# Tuning a nanobody against a putative Mu-like phage protein

Target, a putative Mu-like phage protein from bacteria (possibly one domain): MQNKIIEEKDNKYTVIKLSDDKEIKIRHPKGRDLRFAMSGAKTDEAALTFRLASNLTCLSEAELDELEAKDCANILKEVSSFLA

Starting nanobody: QVQLVETGGGLVQPGGSLRLSCTASGFTFSDFNMRWVRQAPGKGLEWLSGINYDGSNTTYADSVKGRFTISRDNAKNTLYLQMNSLQPDDTAVYFCAAWGGGPGGPYPLDPDAEYWGQGTQVTVSS

Backbone model:
């Protein structure tokens, strides 16, 4: 089953379900989101991906770290798919 | 200079309500995601709620979902937390914090930096 895409105001979101049936909205990024993520001191792909995921989900990196690994991986997969 | 100032804390009886405010200055408020975090006596920091730069996406910790409501008024550079059904376990210092940024915001702040307020005390006691 494909994840749902919704529009609110001027943004598109992909809605995914986490393992506890909670829904989370992932904002579709623009170039500014990528430039923002790339501006940190750490430049490796993991650091960039977590910054982007944090900004797009409205969860800080600390909150992402506390998710079930499967849920976090699903978020990162969706975020990475915007870059492919 | 970036500044976040929380107000609205105080003493309230169990079951009561409070509304916290966080007023921002020294940066473009509408460019930043905001969140509320609390620290109970002798405990670590507990994330409570987040809201994105334009208010269209909100998140809540399970411990406060249904009781607390985050909102923002970008015209007033102010973040809010409406707290209902307060219990003694909600006693803590409450902080607002800014991070991240939306696609419309001016570039660039350090994406790894976080900006925090000084905190406001909330005490729930009979």
């Amino acid at each position: 089953m494909q994840n749902k895409i919704i529009e609110e105001k001027d943004n598109k979101y992909t809605v995914i379900k986490l393992s506890d049936d909670k829904e989370i909205k992932i904002r579709h990024p623009k170039g500014r989101d990528l430039r923002f993520a790339m501006s940190g001191a750490k430049t490796d792909e993991a650091a960039l991906t977590f910054r982007l995921a944090s900004n797009l989900t409205c969860l800080s990196e600390a909150e992402l770290d506390e998710l079930e690994a499967k849920d976090c991986a699903n978020i990162l997969k969706e975020v990475s798919s915007f870059l492919a | 200079q970036v500044q976040l100032v929380e107000t609205g804390g105080g003493l309230v009886q169990p079951g009561g309500s409070l509304r916290l405010s966080c007023t921002a200055s020294g940066f473009t408020f509408s460019d930043f995601n905001m969140r509320w975090v609390r620290q109970a006596p002798g405990k670590g920091l507990e994330w409570l709620s987040g809201i994105n730069y334009d208010g269209s996406n909100t998140t809540y910790a399970d411990s406060v979902k249904g009781r607390f409501t985050i909102s923002r008024d970008n015209a007033k550079n102010t973040l809010y937390l409406q707290m209902n059904s307060l219990q003694p376990d909600d006693t803590a210092v409450y902080f607002c914090a800014a991070w991240g940024g939306g696609p419309g915001g001016p570039y660039p702040l350090d994406p790894d930096a976080e900006y925090w307020g000084q905190g406001t005390q909330v005490t729930v006691s009979s």

The site comprised helical residues including Arg32, Phe36, Arg51 and Asn55, a loop from Cys58 to Ser60, and strands bearing Tyr13 and Lys25. The binder's CDR2 loop faced the strands, and its CDR3 reached across the helices. Numbering is sequential along each chain and follows no antibody scheme.

All structures and outcomes here were predicted by computation rather than measured.

## Step 1: L109P

Binder Leu109, in CDR3, grazed target Phe36. For L109P, the predicted verdict was unfavorable, and the starting design remained the running best. The variant could not be placed reliably, leaving the cause unclear.

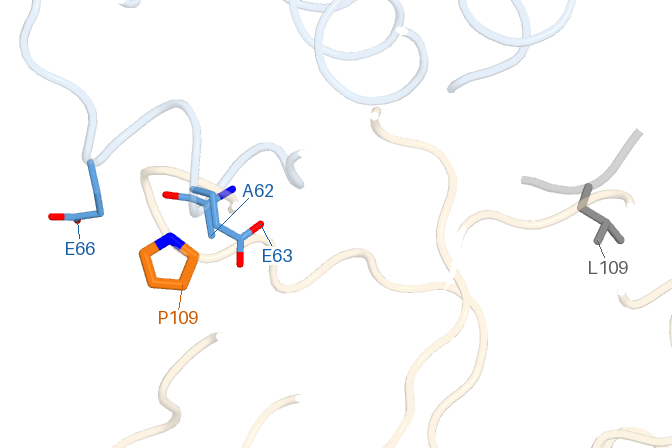
L109P overlaid on the earlier pose (old side chain gray, new orange), with target Ala62, Glu63 and Glu66 in blue. The close-ups each come from a single predicted structure, whose polar contacts are dashed; the discussion ignores those that don't recur across predictions.

## Step 2: D54T/S56R/G101I

Binder Asp54 hydrogen-bonded to target Lys9 and Asn11, Ser56 to target Tyr13, and the Gly101 backbone to target Asn55. Given D54T/S56R/G101I, binding was expected to be greatly diminished. No dependable pose emerged, perhaps because several polar contacts were disturbed together.

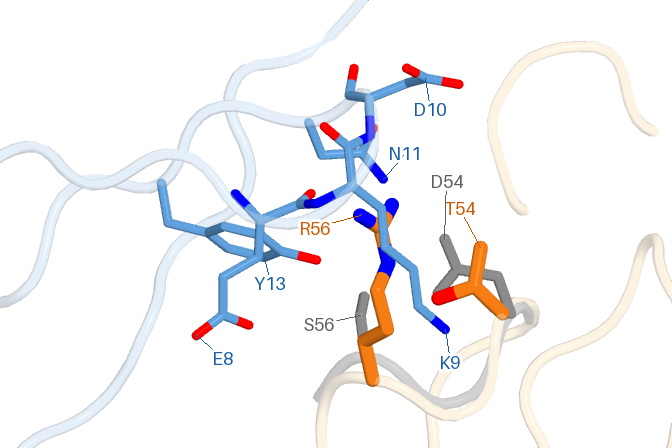
S56R and D54T overlaid on the earlier pose, with target Lys9, Asn11 and Tyr13.

## Step 3: G50Q/Y53K/D112G

Binder Gly50 brushed target Cys58, Tyr53 rested against target Arg27, and Asp112 formed a salt bridge with target Arg51. G50Q/Y53K/D112G was modelled as affinity-reducing, with an uncertain pose. Removing the bridge or bringing lysine near arginine may have contributed.

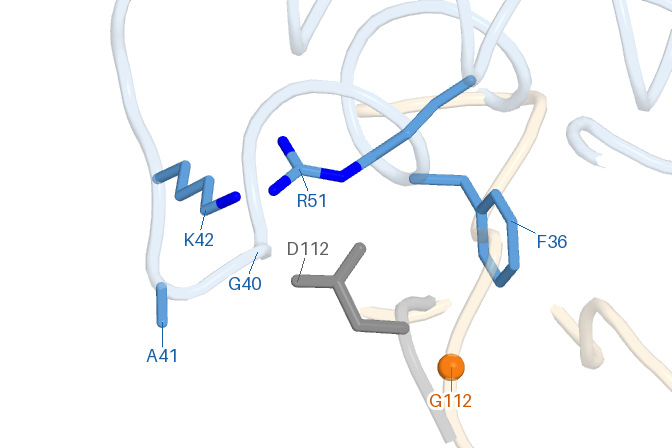
D112G overlaid on the earlier pose, with target Phe36 and Arg51.

## Step 4: S56D/N57M/G102Y

In CDR2, Ser56 hydrogen-bonded to target Tyr13, and Asn57 lay against target Tyr13, Lys25 and Cys58. Gly102 in CDR3 had no steady partner. S56D/N57M/G102Y was predicted to bind more readily and became the running best.

Asp56 now bonded to target Asn11, Met57 added target Thr57 to the existing contacts, and Tyr102 grazed target Arg32. Flexible, nonpolar methionine plausibly suited the aromatic ring and lysine stem beside it, although no replacement was tested alone.

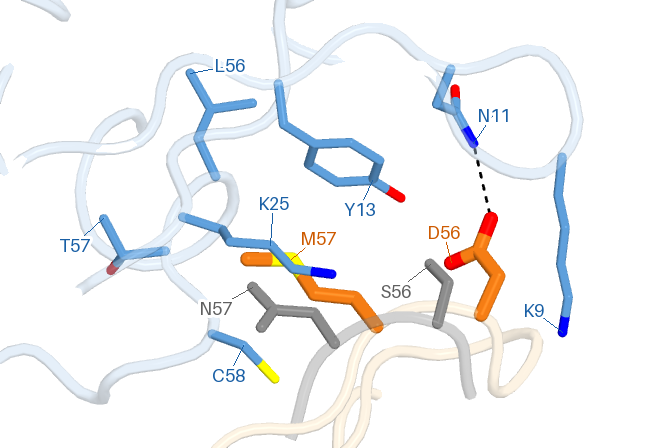
N57M and S56D with target Asn11, Tyr13, Lys25 and Cys58.

## Step 5: G50L/G100S/L109F

Binder Gly50 lightly touched target Cys58, Gly100 skimmed target Phe36 and Asn55, and Leu109 leaned on that same phenylalanine. The computed verdict on G50L/G100S/L109F was strongly unfavorable. No reliable pose resulted; all three residues grew, suggesting crowding.

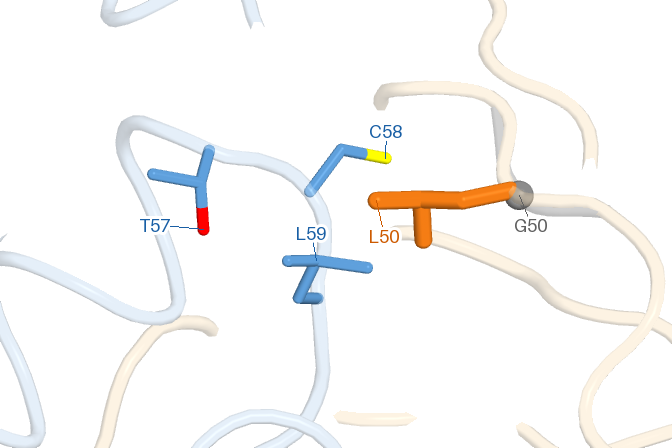
G50L overlaid on the earlier pose, with target Thr57, Cys58 and Leu59.

## Step 6: N33H/Y53H/P111T

Asn33 in CDR1 hydrogen-bonded to target Asn55, Tyr53 brushed target Arg27, and Pro111 nestled among target Phe36, Ser39, Gly40 and Arg51. With N33H/Y53H/P111T, expected binding fell sharply. The placement was uncertain, possibly reflecting loss of the hydrogen bond or proline's compact fit.

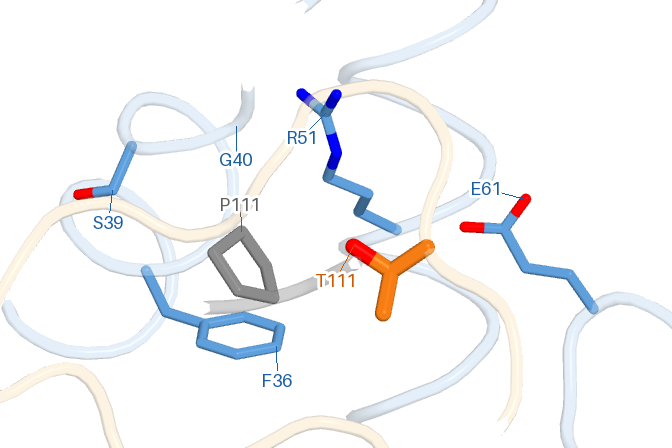
P111T overlaid on the earlier pose, with target Phe36, Ser39 and Arg51.

## Step 7: Y102W

Binder Tyr102 only grazed target Arg32. Y102W was predicted to reduce affinity greatly. Tryptophan skimmed target Phe36 instead, binder Pro103 lost its packing against target Arg32, and binder Trp99 lost its hydrogen bond to target Ser54. The larger ring apparently unsettled CDR3.

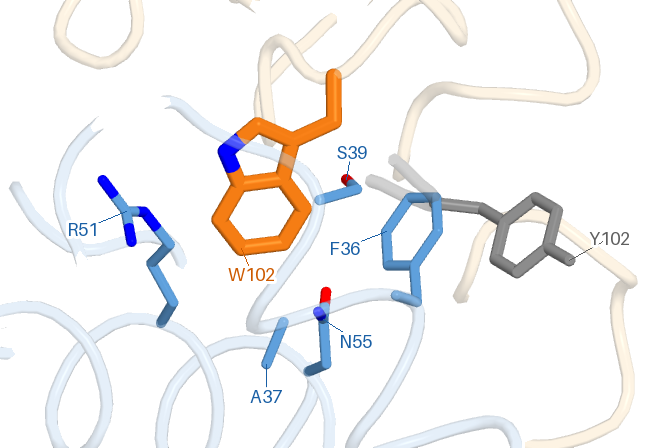
Y102W with target Phe36 and Asn55, the old binder overlaid on the new pose.

## Step 8: N33W/L109Y/P111T

Binder Asn33 bonded to target Asn55, while Leu109 and Pro111 both met target Phe36. N33W/L109Y/P111T was modelled as binding far less readily than the running best, without a trustworthy pose. Step 6 had also altered positions 33 and 111, suggesting that at least one mattered.

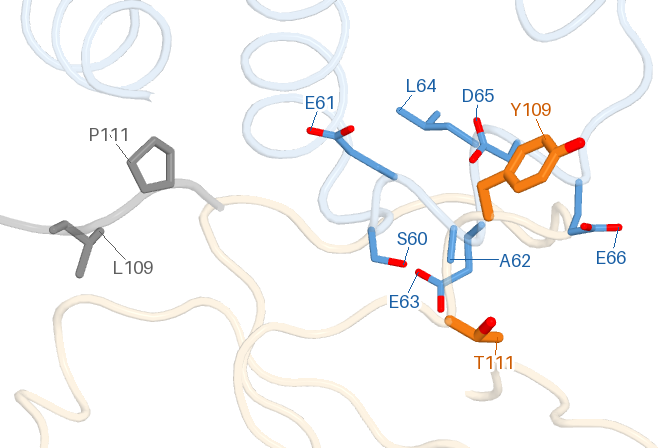
P111T and L109Y overlaid on the earlier pose, with target Ser60, Glu61 and Glu63.

## Step 9: G50V

Gly50, at the base of CDR2, made slight contact with target Cys58. For G50V, the predicted verdict was strongly unfavorable, and the pose was unresolved. Variants carrying glutamine or leucine here had also lost, so there was probably little room for a side chain.

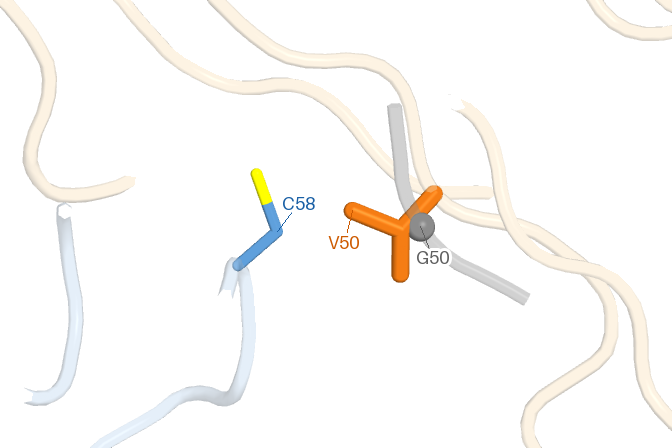
G50V with target Cys58.

## Step 10: M57L/P103Y/E114L

Binder Met57 lay across target Tyr13, Lys25, Thr57 and Cys58, Pro103 met target Arg32 and Phe36, and Glu114 had no steady partner. Given M57L/P103Y/E114L, much weaker binding was expected.

Leu57 kept the same neighbors, but Tyr103 made no lasting contact, the pose shifted, and binder Trp47 left target Leu59. Losing proline's constraint on CDR3 was one possible cause.

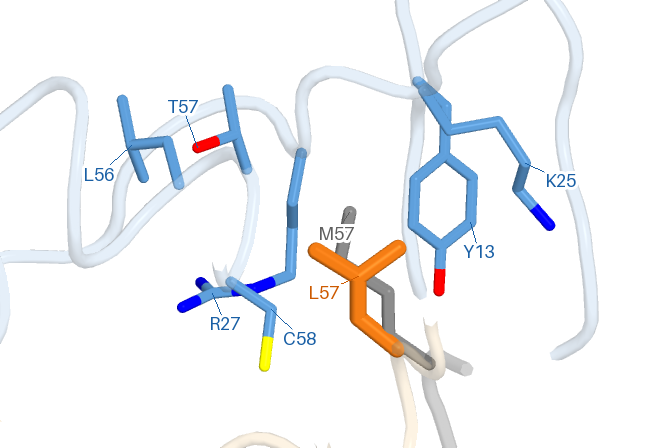
M57L with target Tyr13, Lys25, Thr57 and Cys58.

## Step 11: L109P

In the running best, Leu109 rested against target Phe36. L109P was computed to enhance affinity and was carried forward. Pro109 kept that contact, binder Pro108 joined it, and binder Arg35 gained a hydrogen bond to target Ser60.

The same replacement had lost in step 1. Proline's rigidity may have helped only after the step 4 replacements changed how the loop sat.

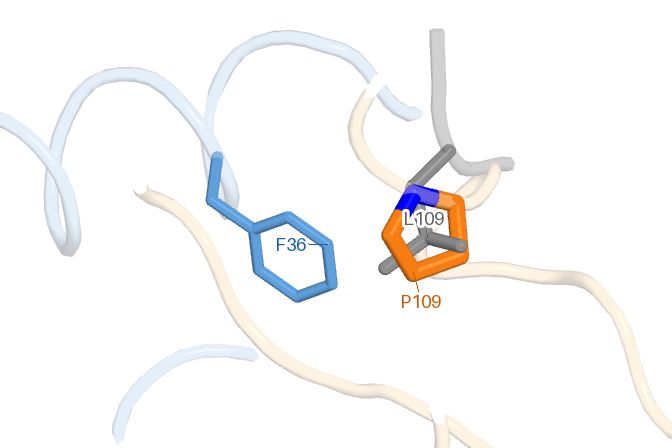
L109P with target Phe36.

## Step 12: M57Y/P106E/P111G

Binder Met57 covered the target's Tyr13 patch, Pro106 had no steady contact, and Pro111 sat against target Phe36 and Arg51. M57Y/P106E/P111G was predicted to bind far less readily. With no reliable pose, excess bulk at 57 and lost packing at 111 were both plausible causes.

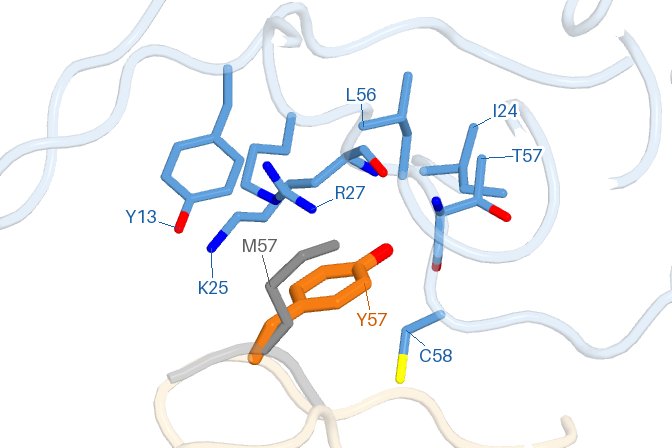
M57Y overlaid on the earlier pose, with target Tyr13, Lys25 and Cys58.

## Step 13: T59I/W99S/G100M

Binder Thr59 touched target Leu59, Trp99 spanned target Cys58 to Ser60 and bonded to target Ser54, and Gly100 skimmed target Phe36 and Asn55. The computed verdict on T59I/W99S/G100M was strongly unfavorable. The pose was uncertain, but serine seemed unlikely to replace tryptophan's broad surface.

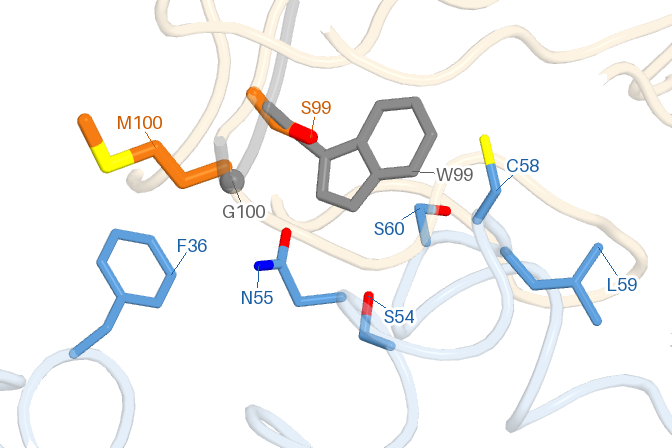
G100M and W99S overlaid on the earlier pose, with target Phe36, Ser54 and Leu59.

## Step 14: P108T

Binder Pro108 lay against target Phe36. With P108T, expected binding was greatly diminished. Thr108 made no steady contact, and binder Pro103 lost its packing against target Arg32. The proline ring probably both shaped the loop and offered phenylalanine a nonpolar face.

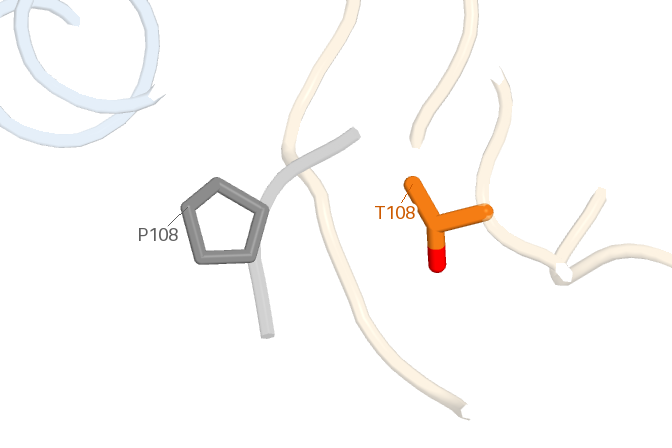
P108T, the old binder overlaid on the new pose, with no target residue close enough to draw.

## Step 15: R35K/P106E/A113Q

Binder Arg35, in CDR1, hydrogen-bonded to target Ser60 and formed a salt bridge with target Glu63. Pro106 and Ala113 in CDR3 lacked steady contacts. R35K/P106E/A113Q was modelled as strongly affinity-enhancing and became the running best.

Lys35 preserved arginine's contacts, while Glu106 and Gln113 made none. Binder Tyr102 settled against target Arg32 and Arg35 as Pro103 gave up its packing, and binder Thr59 reached target Cys58. CDR3 may have found a better seat, but the contacts did not reveal which replacement was responsible.

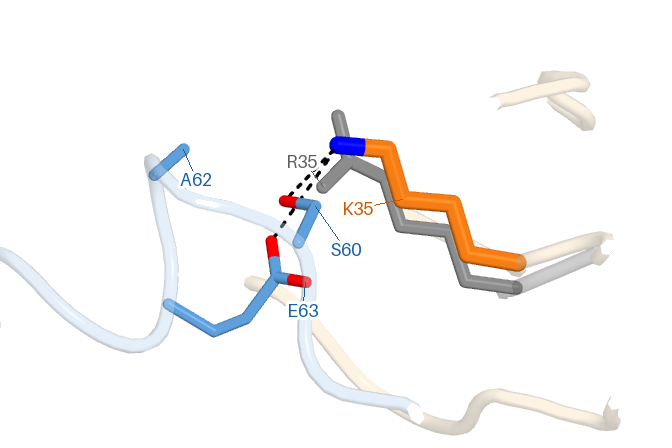
R35K with target Ser60, Ala62 and Glu63.

## Step 16: K35R/M57N/P109L

Binder Lys35 engaged target Ser60 and Glu63, Met57 covered the target's Tyr13 patch, and Pro109 met target Phe36. K35R/M57N/P109L, which restored three starting residues, was predicted to bind far less readily.

Binder Arg35 and Leu109 merely grazed their partners. Asn57 bonded to the backbone of target Lys25 but lost target Thr57 and Cys58. The three earlier replacements thus appeared to support a closer fit, at least as a group.

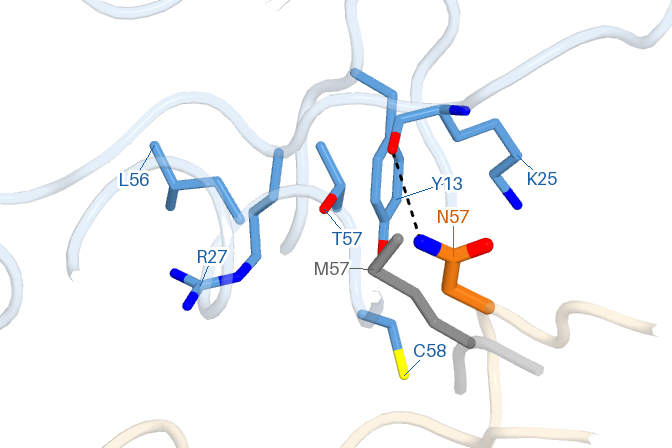
M57N with target Tyr13, Lys25, Thr57 and Cys58.

## Step 17: I51W/W99I/G105E

Binder Ile51 brushed target Cys58, Trp99 covered target Cys58 to Ser60, and the Gly105 backbone bonded to target Arg32. For I51W/W99I/G105E, the predicted verdict was strongly unfavorable, with no dependable pose. As in step 13, removing Trp99 was a plausible but unisolated cause.

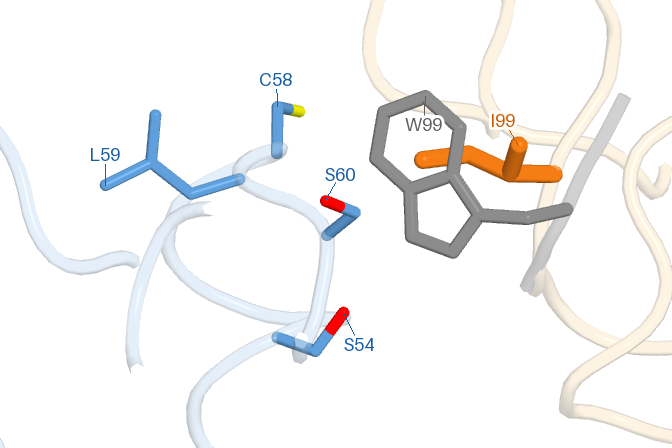
W99I with target Ser54, Cys58, Leu59 and Ser60.

## Step 18: P103R

The backbone of binder Pro103 hydrogen-bonded to target Arg32. Given P103R, much weaker binding was expected. Arg103 placed a positive charge near that arginine, which lost its packing with binder Tyr102 and its bond to Gly105. Repulsion probably contributed, although the tyrosine variant in step 10 suggested that proline's shape also mattered.

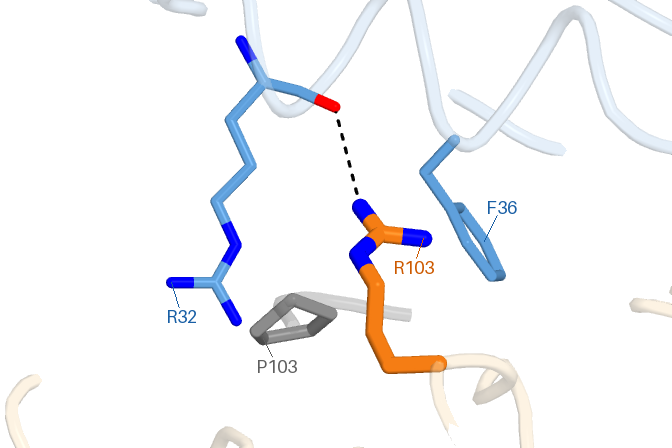
P103R with target Arg32 and Phe36, the old binder overlaid on the new pose.

## Step 19: I51V/N52Y/G105K

Binder Ile51 and Asn52 lightly touched target Cys58, while Gly105 bonded to target Arg32. I51V/N52Y/G105K was computed to reduce affinity greatly.

Val51 still grazed target Cys58, and Tyr52 gained packing against target Arg27 and Cys58, plus bonds to the backbone of target Asn55 and Leu56. However, Lys105 lost its partner and binder Tyr102 left target Arg35. Disruption of CDR3 may have outweighed the additions in CDR2.

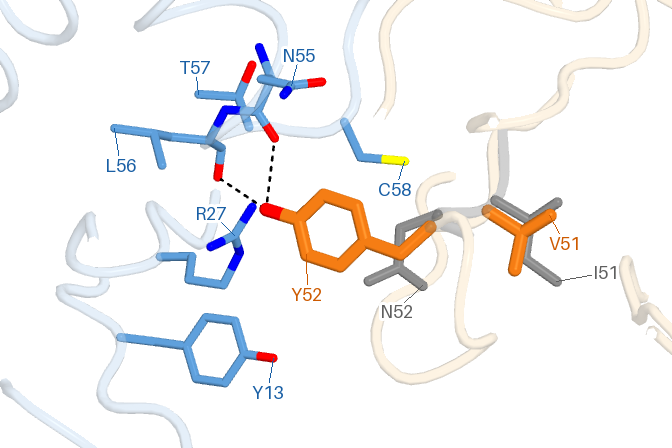
N52Y and I51V with target Arg27, Asn55, Leu56 and Cys58.

## The resulting design

The overall best came from step 15. It carried R35K/S56D/N57M/G102Y/P106E/L109P/A113Q and was predicted to bind far better than the start, with a confidently modelled interface.

Final sequence: QVQLVETGGGLVQPGGSLRLSCTASGFTFSDFNMKWVRQAPGKGLEWLSGINYDGDMTTYADSVKGRFTISRDNAKNTLYLQMNSLQPDDTAVYFCAAWGGYPGGEYPPDPDQEYWGQGTQVTVSS

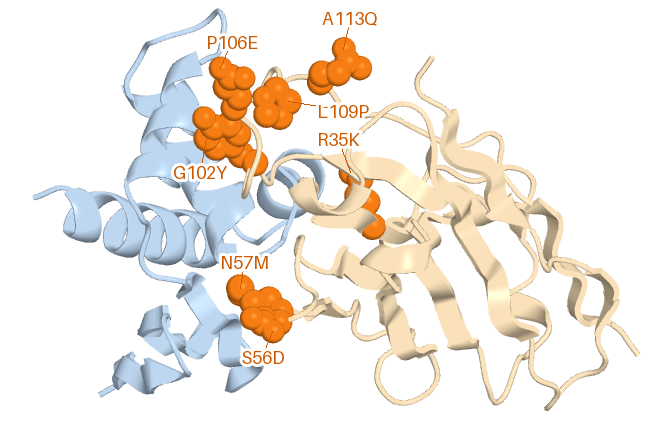
The final complex, with the target pale blue, the binder pale orange and side chains changed from the start as orange spheres.

## What this target wants from a binder

Along the target's strands and Cys58 loop, the predictions favor broad nonpolar contact: flexible methionine at binder position 57 and tryptophans at 47 and 99, supported by Thr59. Around target Phe36, they favor compact prolines at 108, 109 and 111, although Pro109 helped only in the altered background.

The favored polar pairs join binder Asn33 to target Asn55, Lys35 to target Ser60 and Glu63, Asp62 to target Lys22, and Asp112 to target Arg51. Target Arg32 is best met by Tyr102 and the binder backbone at 102, 103 and 105.

The predictions argue most directly against valine at binder position 50, tryptophan at 102, arginine at 103 and threonine at 108. Combined replacements also caution against disturbing Asn33, Trp99, Gly105 or Pro111. Overall, they favor preserving the shape of CDR3 over adding bulk or extra contacts at its expense.